# Reading the interface between a helical minibinder and a Gordonia peroxiredoxin

The target is a thioredoxin-dependent peroxiredoxin from Gordonia sp., and the starting design is a 91-residue minibinder with two helices.

Target sequence: MLKTGDTAPDFTLPDQDGNPVTLSSVLAEGPAVLFFYPAALTPGCTKEACHFRDIVGEFTAAGARVLGISADDVTKQKTFDKTFSLGYPLLSDADKSVARQYGVSRRIGILPNQRATFAIGADGVIVAAVHSEINMNVHADAALKALAKS

Starting binder sequence: SLKEELLEELEELSKELAQYIKVLKVNQKWEAKMIKEHKKKRKATKDKEEIEEHSALIRIFKEDIKKSEKAIIKAKALRREVRALIAKLKQ

The two are predicted to dock like this:
């Protein structure tokens, strides 16, 4: 799993509307928070994504964009967004290639991706890496704290 | 030793599979609750677009429950094999 001080791998993935999102283009406008979740429309992932939504204004005030990412397809990400009014990009990493680059995939193929969040400075350097399978709020809270300090 | 390292990896894999099964069951219970809730909301509205949105969610949750049942069966089978290997190595 990538950690604080590592360079965030660049990527281009479709959001829930099918529009390409490139990390380096996002970072040209300011910091980003990238949160990986195992599966859209499940209770843990919904709680985590809703907490990001509830405090998204604080990320915006810090100049940062919030990006969610999972192996779910574009259609399911769109349903997730609409159902819970998430209002930020949900990226489809269907082949888990980006999850592997960030070290959040698991070696045994039947196990889902890990729940992890990366706060990324505008220079592309990770300033916080959070891994928790059980604390759904720590992802957004720790990422925001790290971005406020940078 | 290699034997001790393999036992540690197999024990960790057994724990990961058990936790995955538990999460899948929790997800299935939640999704069943969501199906009931969206069926009620669908019945309470006359808006055709809202009716289709609820119906689409119900289909997604039903499919997820089915996928989870298959995943539970597969994870349990793998965990049984892992546990049998652990037992052999401890002999």

On binder helix 1, E16 forms a salt bridge with target R106, while E16, L17 and Y20 rest against the target loop spanning I110, L111 and P112. Y20 also hydrogen-bonds to the I110 backbone. Further along, binder N27 and W30 cover the target's L41, T42 and P43. Binder helix 2 meets a target helix: L57 lies against T83 and I60 against T79, flanked by salt bridges from binder E53 to target K82 and binder D64 to target K76.

All structures and effects on binding here are computed predictions, not measurements. Each step alters the current lead, meaning the best design so far, and is compared with it.

## Step 1: D64R

Binder D64, on helix 2, pairs with target K76, and arginine reverses its charge. The change is predicted to weaken binding and is not kept.

R64 hydrogen-bonds to the backbone of target A40 and L41 and touches T42, while binder I60 gains contact with L41. However, its positive charge sits near K76. Trading attraction for repulsion probably costs more than the new contacts return.

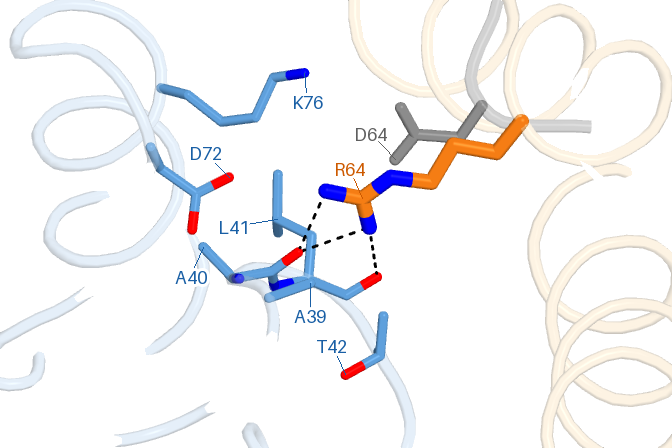
D64R is shown with target A39, A40, L41, T42, D72 and K76, with the old side chain gray, the new one orange and target residues blue. Only one of the repeated predictions is pictured each time, with dashes for its possible hydrogen bonds; the text follows the consensus of the predictions, so the two can differ.

## Step 2: K43A

Binder K43, on helix 1, has no lasting contact with the target. Trimming it to alanine leaves predicted binding about the same, so the current lead stands. A43 makes no steady contact either, which likely explains the indifference.

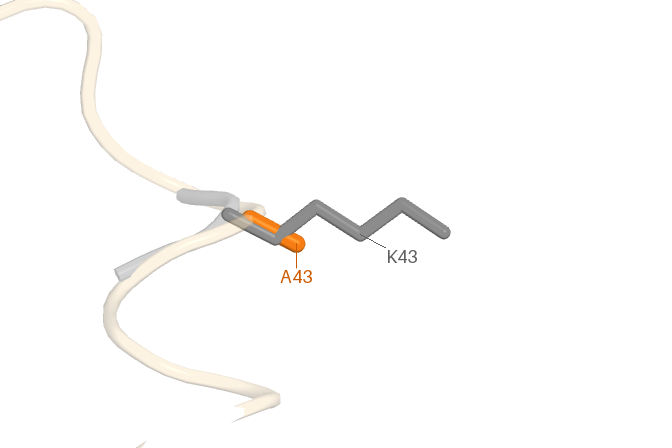
K43A is shown with no target residue close enough to draw.

## Step 3: I60F and F61M

On binder helix 2, I60 rests against target T79 and F61 grazes L41. With both replaced, the modelled interface deteriorates sharply, and the pair is dropped.

The binder can no longer be placed reliably, so there are no new contacts to interpret. A rigid ring may fit poorly beside T79, but the two changes cannot be separated.

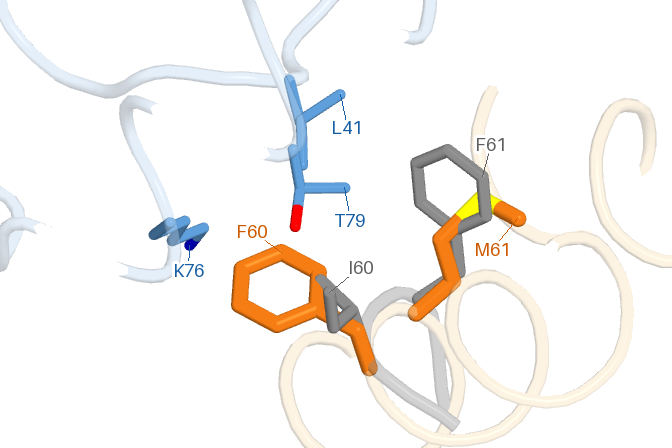
I60F and F61M are laid onto the earlier design's pose, with target L41, K76 and T79.

## Step 4: A75G

Binder A75, on helix 2, only brushes target I110. Removing its methyl group has little effect on predicted binding, and the change is not adopted. G75 still brushes I110, suggesting that the methyl adds little here.

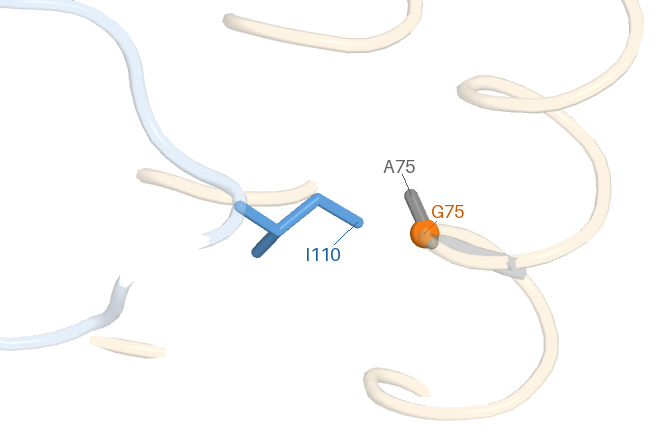
A75G is shown with target I110.

## Step 5: W30Y and D64W

Binder W30, on helix 1, covers target L41, T42 and P43, while D64 on helix 2 pairs with K76. Together, these changes are predicted to diminish binding greatly, and neither is kept.

No dependable binding arrangement emerges. Tyrosine offers less nonpolar surface than tryptophan, and W64 cannot form a salt bridge. Either loss could be responsible.

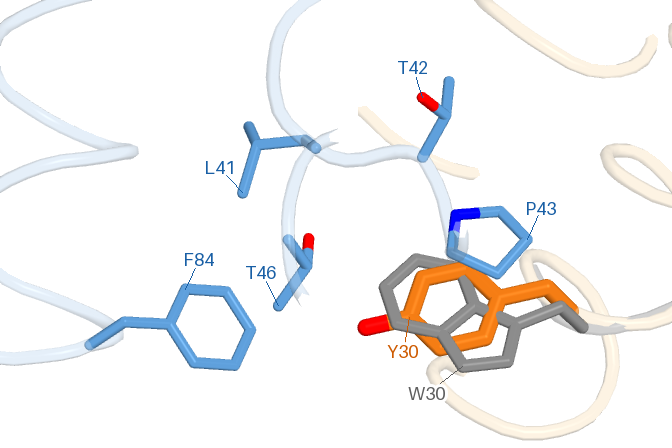
W30Y is laid onto the earlier design's pose, with target L41, T42, P43, T46 and F84.

## Step 6: N27Q and F61D

Binder N27, on helix 1, lies against target T42 and P43, and F61 on helix 2 lightly touches L41. The variant is predicted to bind far more weakly and is discarded.

Its position on the target is uncertain. Glutamine may be too long, or aspartate may be unwelcome beside a leucine. This step and step 3 both replace F61, but neither isolates it.

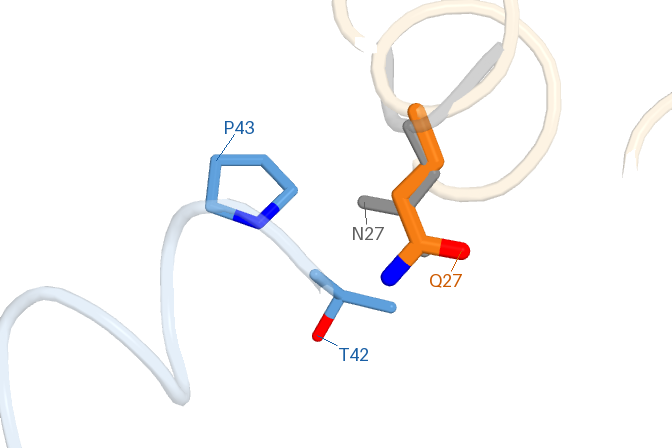
N27Q is laid onto the earlier design's pose, with target T42 and P43.

## Step 7: H38Y and K74E

Binder H38, on helix 1, makes no steady target contact, and K74 on helix 2 skims I110. This pair is predicted to strengthen binding, and both changes enter the current lead.

Y38 just reaches target T83, E74 still skims I110, and binder W30 now also rests against target F84. A subtle shift may seat the tryptophan more fully. The slight direct contacts explain little, and neither change can be credited alone.

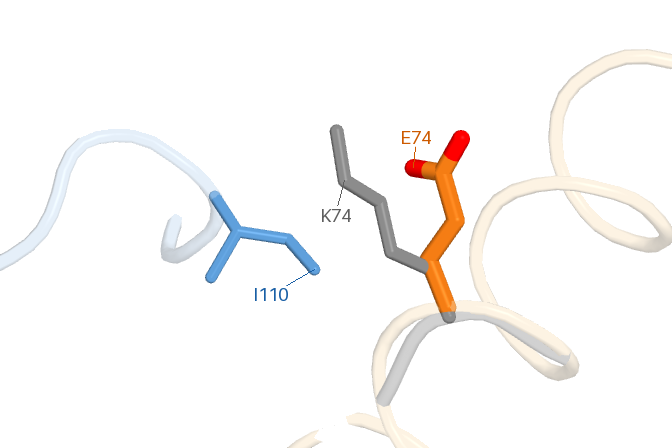
K74E is shown with target I110.

## Step 8: Y38D and D64P

Binder Y38, on helix 1, grazes target T83, and D64 on helix 2 holds the salt bridge to K76. The modelled interface deteriorates severely, so the current lead stays.

The model finds no convincing placement. Proline removes the charge and, lacking a backbone amide hydrogen, tends to disrupt helices. It is a plausible culprit, although D38 may contribute.

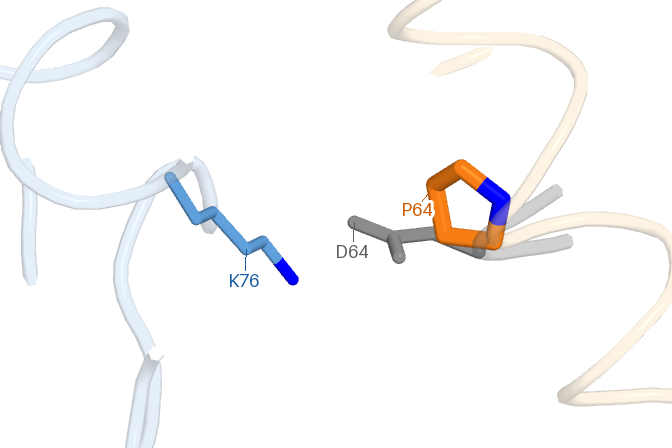
D64P is shown with target K76.

## Step 9: E12W and L57M

Binder E12, on helix 1, brushes target R107. In the current lead, L57 on helix 2 sits against L41. A large drop in predicted binding follows, and the changes are set aside.

W12 only grazes target R107 and I108, M57 lies against T79 and T83 instead of L41, and binder W30 loses its contact with F84. Disturbed packing around W30 may be involved, but the contacts do not clearly account for so large a drop.

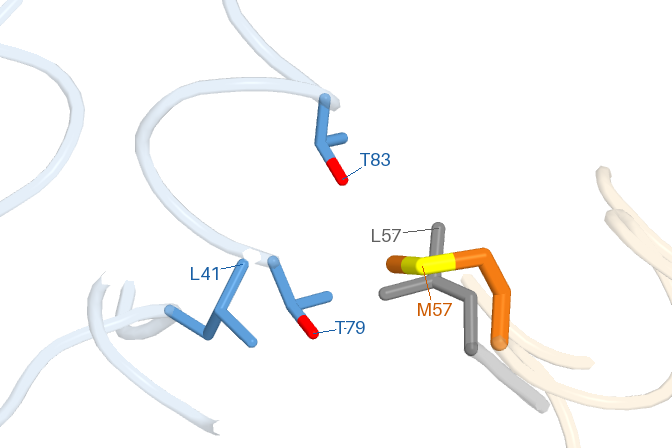
L57M is shown with target L41, T79 and T83.

## Step 10: E31W

Binder E31, next to W30 on helix 1, makes glancing contact with target L41 and T42. Tryptophan is predicted to boost binding, and this variant becomes the current lead.

W31 hydrogen-bonds to the L41 backbone and rests against T42, while binder L57 and F61 lose their packing against L41. Tryptophan's ring NH can donate a hydrogen bond to a backbone carbonyl, which charged glutamate cannot. That bond and the broad ring probably suit this loop.

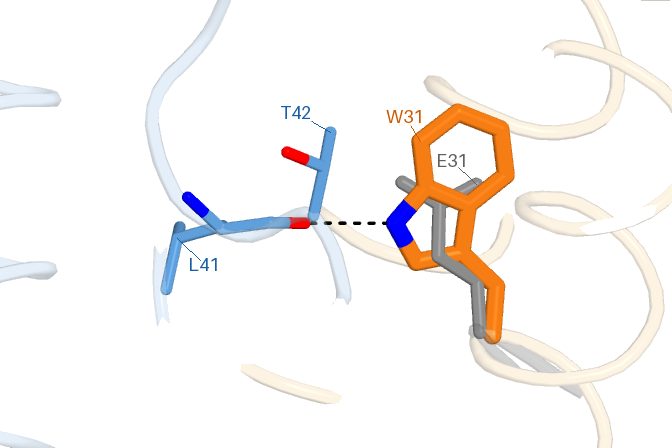
E31W is shown with target L41 and T42.

## Step 11: Y20F

Binder Y20, on helix 1, hydrogen-bonds to the backbone of target I110 and lies against L111 and P112. Removing its hydroxyl leaves the modelled interface about as good, and tyrosine stays.

F20 loses the hydrogen bond but contacts I110, L111 and P112. Nonpolar packing apparently suffices, or makes up for the missing bond.

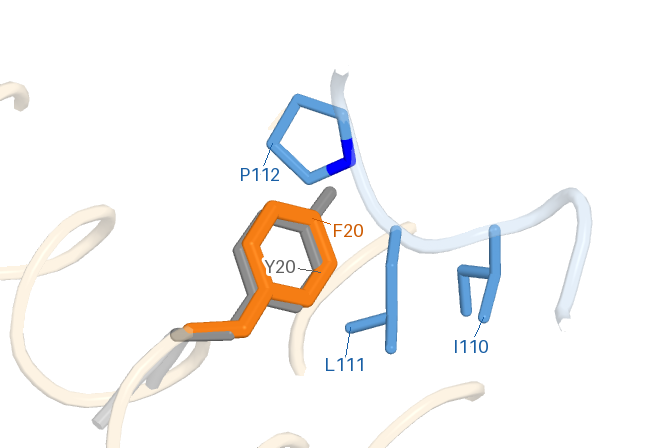
Y20F is shown with target I110, L111 and P112.

## Step 12: Y20H

The same binder tyrosine, with its bond to target I110 and contacts with L111 and P112, now becomes histidine. Predicted binding holds roughly level, and the current lead is unchanged.

H20 preserves both the hydrogen bond and the packing. All three residues tried here offer a flat ring, which may be what this loop needs.

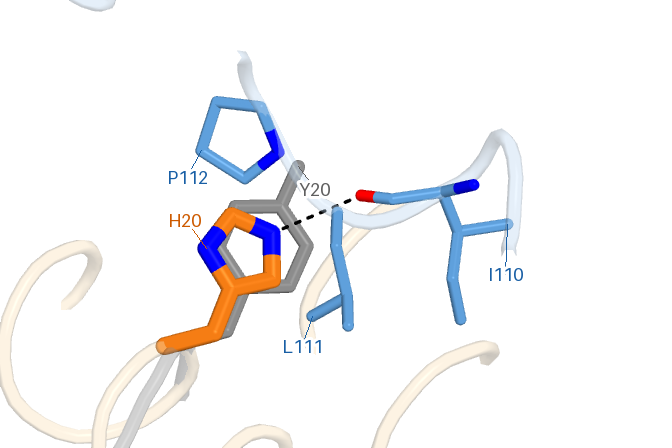
Y20H is shown with target I110, L111 and P112.

## Step 13: E12I

In the current lead, binder E12 on helix 1 has no steady target partner. Isoleucine makes no appreciable difference to predicted binding and is not kept.

I12 finds no partner either. The glutamate seems dispensable, though this does not show whether the bulkier W12 was harmless in step 9.

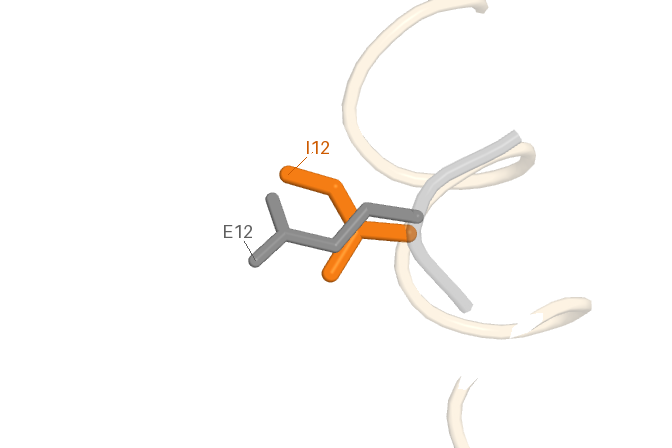
E12I is shown with no target residue close enough to draw.

## Step 14: Y38F

Binder Y38, on helix 1, lightly touches target T83. The modelled interface neither improves nor deteriorates with phenylalanine, so Y38 remains. F38 makes the same faint contact, implying that the hydroxyl was not needed for the gain in step 7.

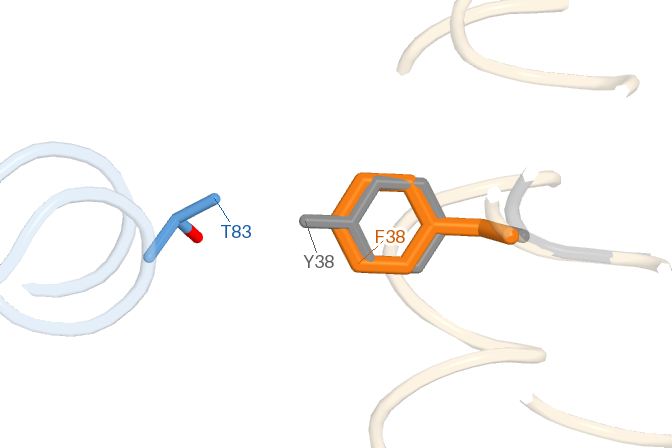
Y38F is shown with target T83.

## Step 15: K43A and E69K

Neither binder K43, on helix 1, nor E69, on helix 2, has a persistent target contact. Binding is predicted to stay much the same, and the pair is not carried forward.

Both replacements also lack steady contacts. Binder W31 loses its packing against target T42, hinting that this contact is not essential by itself.

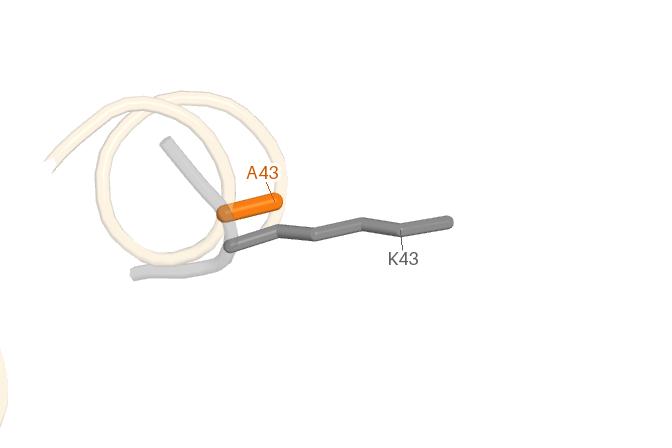
K43A is shown with no target residue near enough to appear.

## Step 16: E53W

Binder E53, on helix 2, began in a salt bridge with target K82 but only brushes it in the current lead. With tryptophan, predicted binding is essentially unchanged, and E53 stays.

W53 spreads across target T79, K82 and T83. The contacts do not explain why this wider coverage brings no gain.

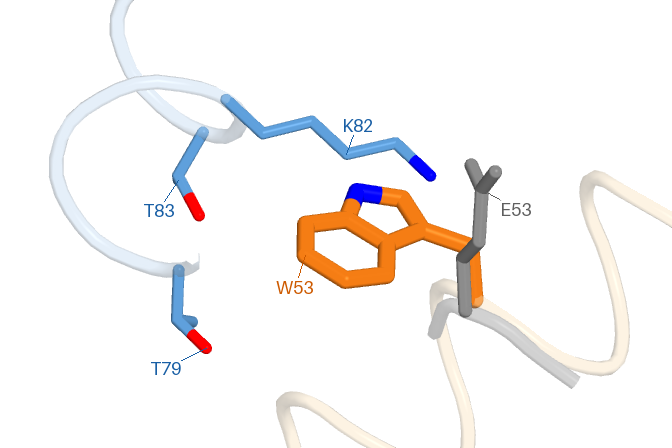
E53W is shown with target T79, K82 and T83.

## The resulting design

The best design comes from step 10 and carries E31W, H38Y and K74E. Its interface is modelled with confidence, and it is predicted to bind more strongly than the starting design.

Final binder sequence: SLKEELLEELEELSKELAQYIKVLKVNQKWWAKMIKEYKKKRKATKDKEEIEEHSALIRIFKEDIKKSEKAIIEAKALRREVRALIAKLKQ

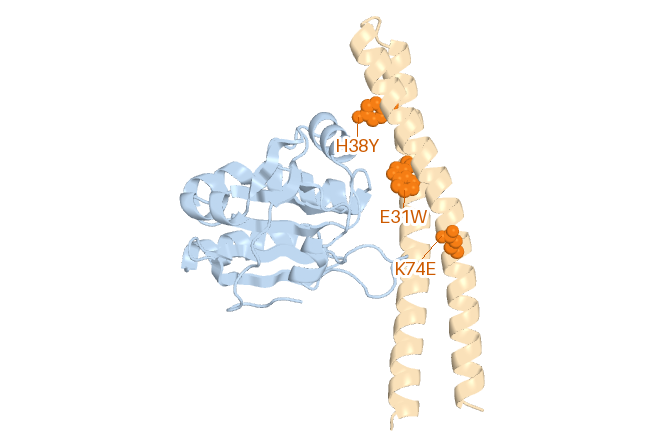
The whole final complex is shown with the target pale blue, the binder pale orange and side chains that differ from the start as orange spheres.

## What this target wants from a binder

Around target L41, T42 and P43, the predictions favor broad aromatic side chains: binder W30, which also reaches F84, and W31, which bonds to the L41 backbone. N27 sits alongside them.

At the target's I108 to P112 loop, the modelled interface uses a ring at binder position 20, where tyrosine, phenylalanine and histidine fare alike. Binder L13 contacts I108, L17 and L78 contact I110, and E16 pairs with R106, although these four were never varied.

Along the target helix, the predictions favor an acidic residue at binder position 64, facing K76. Aliphatic L57 and I60, against T83 and T79, are worth retaining, as are N27, W30 and F61, though each was replaced only as part of a pair.

The predictions argue against a positive charge beside target K76 and, less directly, against proline within binder helix 2. They also give no reason to add bulk merely for coverage, since W53 touches more of the target without improving predicted binding.